# Mutating a minibinder against a bacterial DUF3052 family protein

The target was a DUF3052 family protein from bacteria.

Target sequence: MPDNPDHPAGNAAPAPVPSAGYSDVPLAQKLGLRAGQTVRLGNQPANWTQLVGLDMEDLNLVADAPYAFGHWFVRWQADLADGAPDWAGNLVPSGMLWVSWPKKAAKVPGDMSEDAVRSAFLPLGLVDIKVCAIDATWSGLKLVRRKGGRVP

Starting binder, 87 residues: PVRVRDLPPKALALFRAAREFAEEYAERPGRAFQAYVHVAASLQRARRPSDSSSESGPYEVRFDRSSVVAFADPEALRRFLRERYLQ

This is the structural model for those sequences.
């Protein structure tokens, strides 16, 4: 075990401070991920739990059923095109889908881009509302179901 | 669906074995890492096992559109994953 001066057993933070809650779920909070949600994951990296700061055991995981929160990792536009209808069709009306792809600087093989994600999902009725770095390797784009006939 | 942590003990043990497998082989590309998502999703939807004979065990896991395999214990699942995804 790499002994770090940070030391093992968490910070013995004695009080329920905002920083403790803040540090517990920093990326999950940015993504809108909460315990108890019905979640679909696709090709997530092995460290996904550590990235988001929320244990998978606290989620209702599904694969081919309606989901409220999705996170789909994609490297190739061909896979994006093949899977997008299924991901869009299973997103509950008030849910969100994060699609992640490798940043150019990460030097991971792939042909994805933010525009590719947007173009794949706009015809399926999903619109992008937020971009977020997931980590040094992955970017993410948040998609939600489009609302028709919005009153200005 | 229920939280993974609220699955029956045998189902939870199967999920954890699949997660440990995925973490052990995270450096390998390909489909090995996705196996535990399929296990988790199947175990979330598990109902009373049909009356499959004793060798198959109580929990069915769906790995694709037409492949369903039942596992009685974590060791059987680990052997299956190794044979399927590491060959």
């Amino acid at each position: 075990m790499p002994d770090n001066p940070d030391h093992p057993a968490g910070n013995a933070a004695p009080a329920p401070v905002p920083s403790a809650g803040y540090s517990d779920v920093p990326l999950a909070q940015k993504l809108g991920l909460r315990a108890g949600q019905t979640v679909r994951l696709g090709n997530q990296p092995a460290n996904w739990t550590q990235l988001v700061g929320l244990d998978m055991e606290d989620l209702n995981l599904v694969a081919d059923a309606p989901y409220a929160f999705g996170h789909w990792f994609v490297r190739w536009q061909a896979d994006l095109a093949d899977g997008a209808p299924d991901w869009a069709g299973n997103l509950v009306p008030s849910g969100m889908l994060w699609v992640s792809w490798p940043k150019k600087a990460a030097k991971v093989p792939g042909d994805m881009s933010e525009d590719a994600v947007r173009s794949a999902f706009l015809p399926l009725g999903l619109v992008d509302i937020k971009v977020c770095a997931i980590d040094a390797t992955w970017s993410g784009l948040k998609l939600v179901r489009r609302k028709g006939g919005r009153v200005p | 669906p229920v939280r993974v942590r609220d699955l029956p003990p045998k189902a939870l043990a199967l999920f954890r074995a699949a997660r440990e497998f995925a973490e052990e082989y995270a450096e390998r590309p390909g489909r090995a890492f996705q196996a535990y998502v399929h296990v988790a999703a199947s175990l979330q939807r598990a109902r009373r096992p049909s009356d499959s004979s004793s060798e198959s065990g109580p929990y069915e896991v769906r790995f694709d559109r037409s492949s369903v395999v039942a596992f009685a214990d974590p060791e059987a699942l680990r052997r299956f994953l190794r044979e399927r995804y590491l060959q």

All structures and all changes in binding described here came from computation, not from measurement.

## The binder's two helices and N-terminal loop

The first mutant combined F15Y and V37L, and predicted affinity decreased sharply. Phe15, in the binder's first helix, had rested against the target's Glu57 and Leu61, while Val37, in the second helix, only grazed the target's Leu41 and Gln44. Both replacements added bulk, but the mutant could not be placed reliably on the target, so the cause was unclear. The starting binder remained the working design.

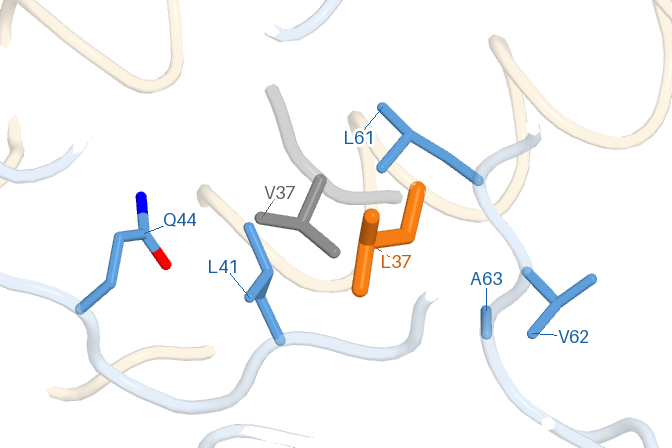
V37L near the target's Leu41, Gln44, Leu61, Val62 and Ala63, with the old side chain in gray, the new one in orange and target residues in blue. Only one of the repeated predictions is pictured each time, with dashes for its possible hydrogen bonds; some don't hold up in repeat predictions, and the text doesn't count them.

Pairing V4G with H38R decreased predicted affinity. In the N-terminal loop, Val4 had formed backbone hydrogen bonds with the target's Glu57 and Leu59 and leaned on Glu57 and Leu61. Glycine kept only the bond to Glu57. In the second helix, Arg38 formed a salt bridge to the target's Asp64, where histidine had had no steady partner. The binder's Gln44 gained hydrogen bonds to the target backbone, but its Tyr36 lost one to the target's own Gln44.

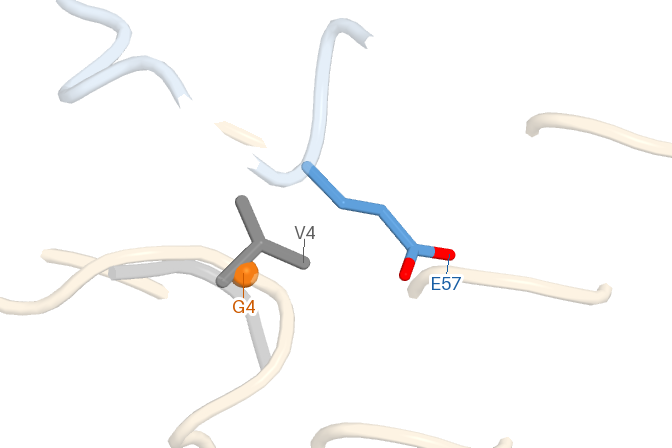
V4G beside the target's Glu57, with the old binder overlaid on the new pose.

With V37L and H38R together, predicted affinity also fell. Leu37 settled against the target's Leu41, Arg38 again reached Asp64, and the binder's Gln44 gained hydrogen bonds. However, the binder's Arg3 lost its backbone hydrogen bond to the target's Asn60, Phe33 left the target's Pro45, and Tyr36 lost its hydrogen bond again. Those losses may have outweighed the gains.

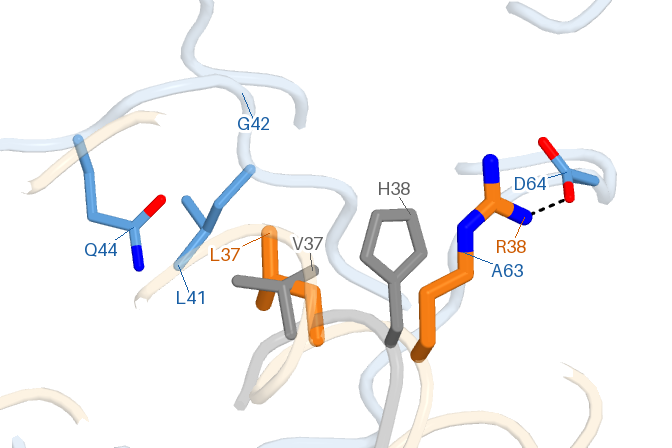
V37L and H38R with the target's Leu41, Gly42, Gln44, Ala63 and Asp64.

## Around the target's Glu57, Asn60 and Leu61

P1M, F15Y and Q44E together brought a large decrease in predicted affinity. The binder's Pro1 and Gln44 had both lain against the target's Asn60. Glutamate put a negative charge near an acidic stretch of the target, a possible source of repulsion, although no dependable model of the complex emerged to support this.

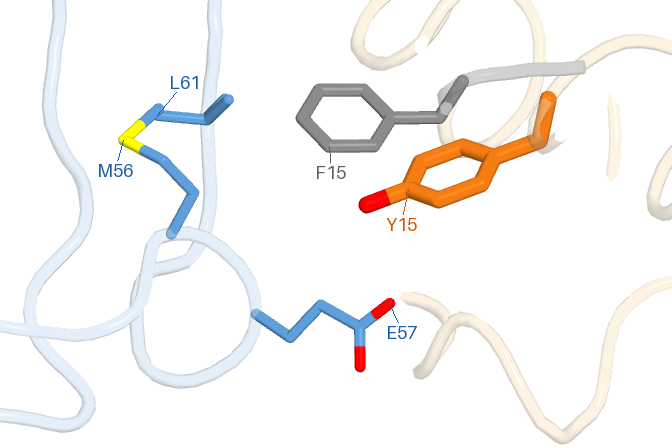
F15Y with the target's Met56, Glu57 and Leu61.

Predicted affinity dropped steeply for P1I, V4E and A40R, and the binding pose was uncertain. The binder's Val4 and Ala40 had both touched the target's Leu61. Charged residues may have been poor partners for that hydrophobic side chain, and Glu4 would also have been close to the like-charged Glu57.

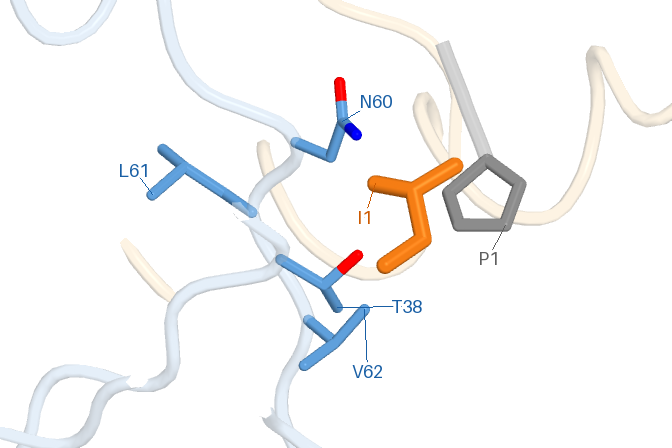
P1I near the target's Thr38, Asn60, Leu61 and Val62, with the mutant overlaid on the earlier pose.

The next mutant carried R5M, A26V and V37I, and its predicted affinity was far lower. The binder's Arg5 had lain along the target's Glu57, bonded to its backbone, and formed a salt bridge with Asp58, which neutral methionine could not do. Ala26, in the loop after the first helix, and Val37 had made only glancing contact. The lost charge was a plausible cause, though no trustworthy pose was found.

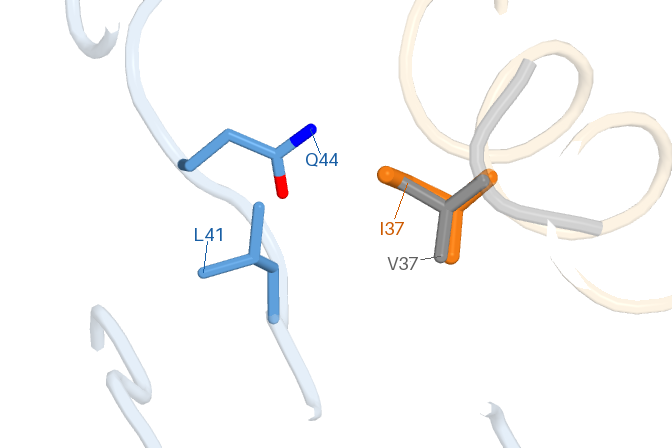
V37I near the target's Leu41 and Gln44, with the mutant overlaid on the earlier pose.

Combining R5F, R16S and F33L greatly decreased predicted affinity. This removed the charges that had paired the binder's Arg5 with the target's Asp58 and Arg16, in the first helix, with Glu57. It also shrank Phe33, which had covered the target's Gln44, Pro45 and Ala46 from the second helix. The resulting complex was too uncertain to interpret.

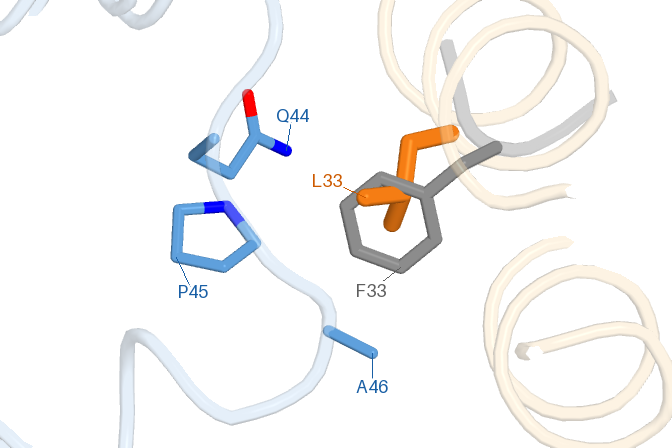
F33L near the target's Gln44, Pro45 and Ala46, with the mutant overlaid on the earlier pose.

## The margins of the interface

V2K with V37A produced another large fall in predicted affinity and no clear binding mode. The binder's Val2 had only brushed the target's Leu59 and Asn60, and Val37 was similarly peripheral. Such light contacts did not explain the size of the drop.

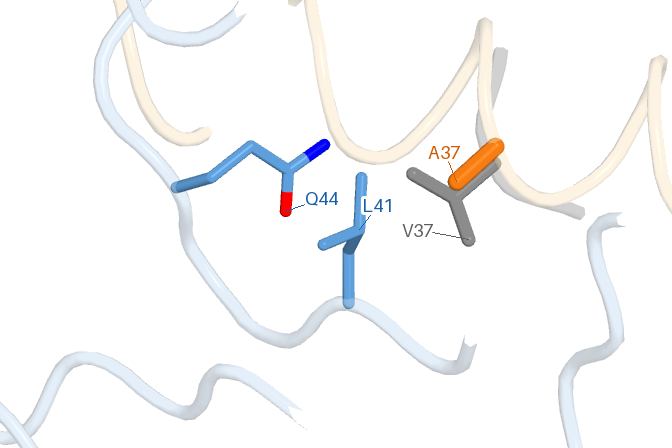
V37A with the target's Leu41 and Gln44.

For V4L, V37I and A41T, predicted affinity decreased strongly. Each mutation enlarged a binder side chain, including Val4 beside the target's Leu61 and Ala41, which sat in the second helix against Val62 and Ala63. Crowding was possible, but the pose was too doubtful to show it.

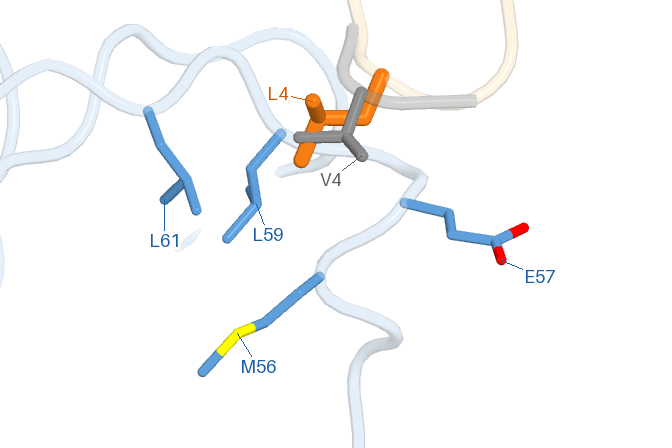
V4L with the target's Met56, Glu57, Leu59 and Leu61.

The mutant with V2R and R62K had much lower predicted affinity and no settled position on the target. Arg62, on a binder strand, had scarcely reached the target's Asp64, and lysine preserved its charge. Val2 had now given way to a long, positive side chain in two unfavorable mutants, but the contacts offered no clear reason.

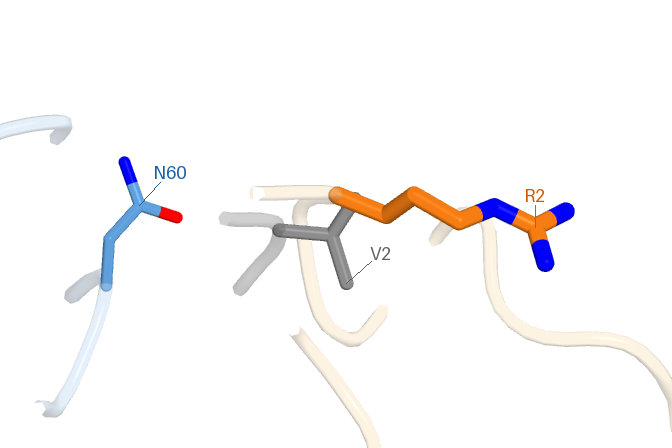
V2R beside the target's Asn60.

## Facing the target's Ala46 and its acidic patch

V4G, F15Y and F33Q together increased predicted affinity. Gly4 kept the backbone hydrogen bond to the target's Glu57, Tyr15 touched Glu57 but no longer Leu61, and Gln33 retained only Ala46 of the phenylalanine's partners. The binder's Gln44 gained a hydrogen bond to the backbone of the target's Leu59, while Arg19, in the first helix, lost its salt bridge to Asp55 and Tyr36 lost its hydrogen bond.

These mostly lost contacts did not readily explain the gain. V4G and F15Y had each appeared in unfavorable mutants, so the combination may have mattered, but F33Q was never tested alone. All three were carried forward into the new working design.

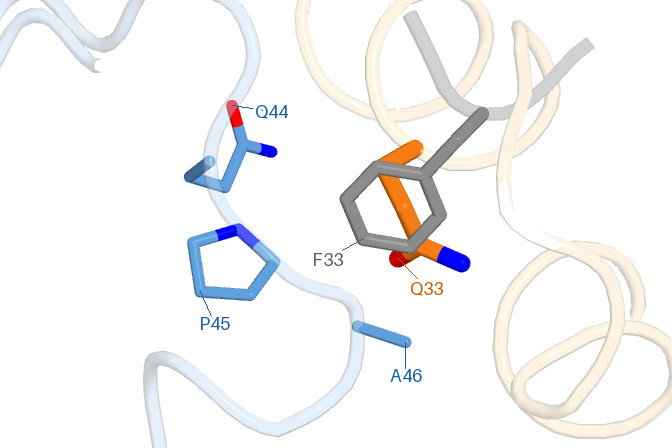
F33Q with the target's Gln44, Pro45 and Ala46.

On this background, R5N, A26Y and Q33Y decreased predicted affinity by a wide margin, leaving the pose unresolved. The binder's Arg5 had by now been bridging both Asp55 and Asp58 of the target, and asparagine lacked the charge and reach to do so. The tyrosines also added bulky rings near the target's Ala46.

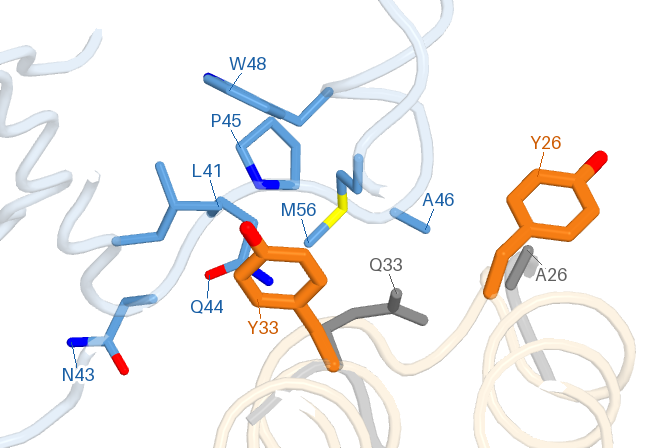
Q33Y and A26Y near the target's Leu41, Asn43, Gln44, Pro45, Ala46, Trp48 and Met56, with the mutant overlaid on the earlier pose.

Predicted affinity fell heavily with R19A and A26E. Alanine could not replace the salt bridge from the binder's Arg19 to the target's Glu57, and Glu26 added negative charge at a position that had only skimmed Ala46. Both may have weakened the attraction to this acidic surface, though there was no reliable pose to inspect.

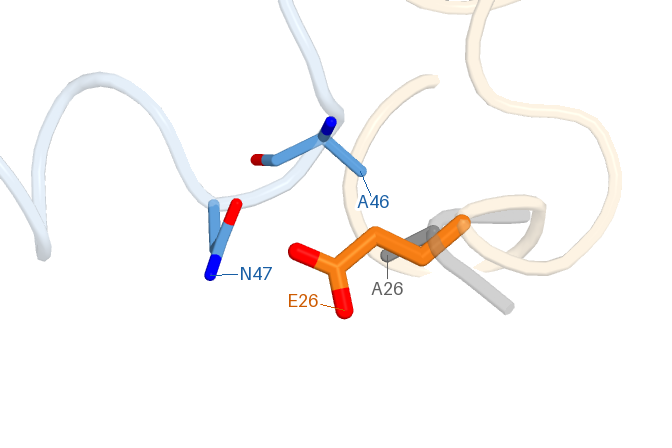
A26E near the target's Ala46 and Asn47, with the mutant overlaid on the earlier pose.

G4V, paired with L86E, led to a large decrease in predicted affinity. The restored valine touched the target's Glu57, but binder residues 4 and 5 both lost their backbone hydrogen bonds to it. Arg5 also lost its salt bridge to Asp55 and Arg3 left Asp58, despite new contacts from the second helix. Position 86, near the C-terminus, had no steady target contact either way. This suggested that glycine helped seat the loop in this background, although an indirect effect of L86E remained possible.

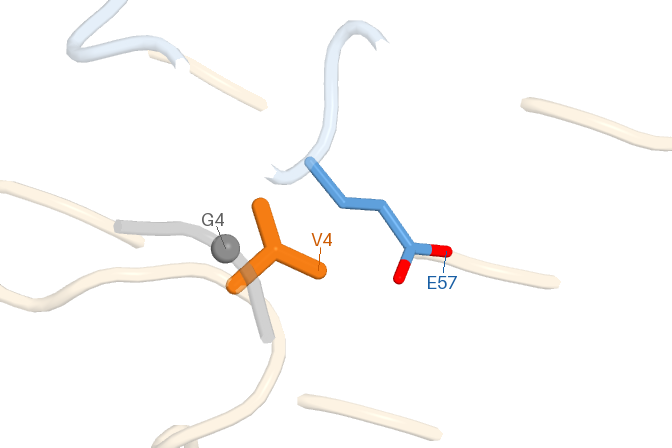
G4V beside the target's Glu57.

## The second helix and the target's Asp55 to Asp64

With E20S and H38R, predicted affinity increased. His38 had only grazed the target's Ala63, whereas the longer, positive Arg38 lay against it and formed a salt bridge with Asp64. The binder's Arg19 regained Asp55, its Gln44 added a hydrogen bond to the backbone of Leu61, and its Arg45 bonded to Asn60.

Position 20, in the first helix, made no steady target contact, but removing its negative charge may have helped near an acidic partner. H38R had made the same salt bridge in two earlier mutants that lost ground, so that bridge was no guarantee of a gain. Both mutations joined the working design.

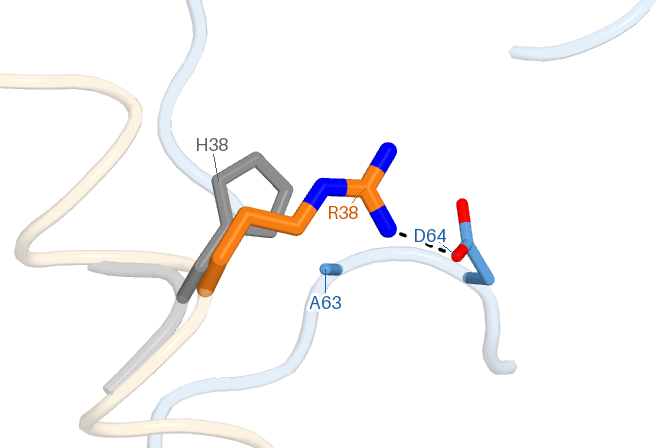
H38R with the target's Ala63 and Asp64.

Y15L and Q44N together sharply decreased predicted affinity, and no convincing pose remained. The binder's Tyr15 had rested on the target's Glu57, while its Gln44 had hydrogen-bonded to the backbone of Leu59 and Leu61. Asparagine, with the same amide on a shorter arm, may have fallen short of those partners.

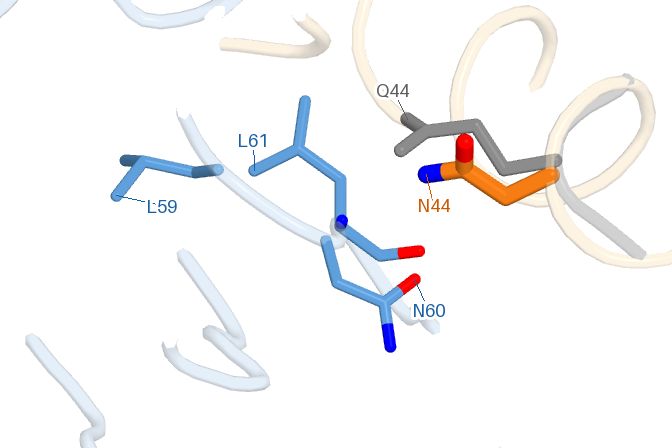
Q44N near the target's Leu59, Asn60 and Leu61, with the mutant overlaid on the earlier pose.

For R5K, R19I and Y36F, the decrease in predicted affinity was large. The binder's Arg5 had paired with the target's Asp55 and Asp58, Arg19 with Asp55 and Glu57, and Tyr36 had lain against Met56. Lysine kept the charge without arginine's broad hydrogen-bonding tip, isoleucine lost the charge, and phenylalanine lacked the hydroxyl. With the pose uncertain, their effects could not be separated.

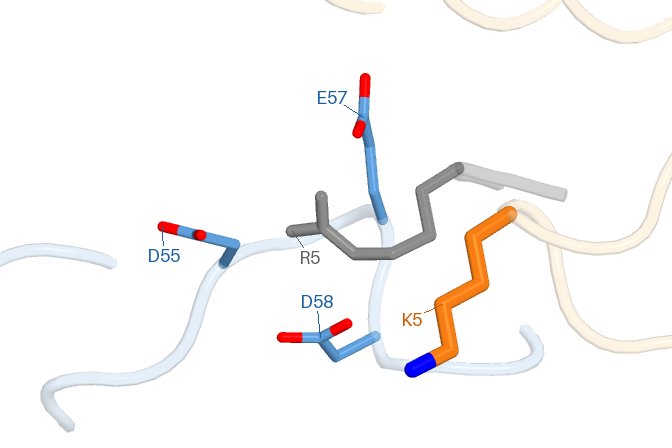
R5K with the target's Asp55, Glu57 and Asp58.

## What the predictions favored

The best design carried V4G, F15Y, E20S, F33Q and H38R. Its predicted affinity was far higher than that of the starting binder, and its interface was modelled with confidence.

Final sequence: PVRGRDLPPKALALYRAARSFAEEYAERPGRAQQAYVRVAASLQRARRPSDSSSESGPYEVRFDRSSVVAFADPEALRRFLRERYLQ

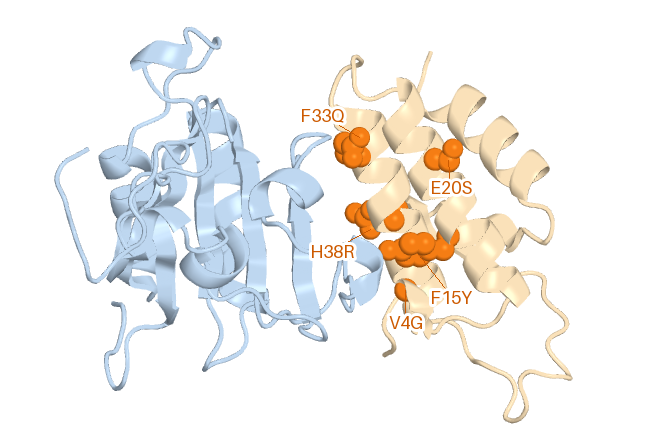
The final complex, with the target in pale blue, the binder in pale orange and side chains that differ from the start as orange spheres.

Above all, the predictions favored arginines facing the target's acidic residues: binder positions 5, 16 and 19 around Asp55, Glu57 and Asp58, and position 38 at Asp64. Backbone hydrogen bonds from Gly4 and Arg5 to the target's Glu57 anchored the loop, with Tyr15 alongside. In the second helix, the favored design had the binder's Gln44 reaching the backbone of Leu59 and Leu61, Arg45 at Asn60, Tyr36 on Met56, Gln33 by Ala46, and small alanines at positions 40 and 41 against Leu61 and Val62.

The predictions argued against replacing Arg5, Arg16 or Arg19, adding negative charge near the interface, shortening the binder's Gln44, or enlarging positions 4, 26, 40 and 41. No mutant that altered Val2 or Val37 improved, either. Because every mutant combined mutations, these preferences were inferences, and a substitution's value appeared to depend on the others around it.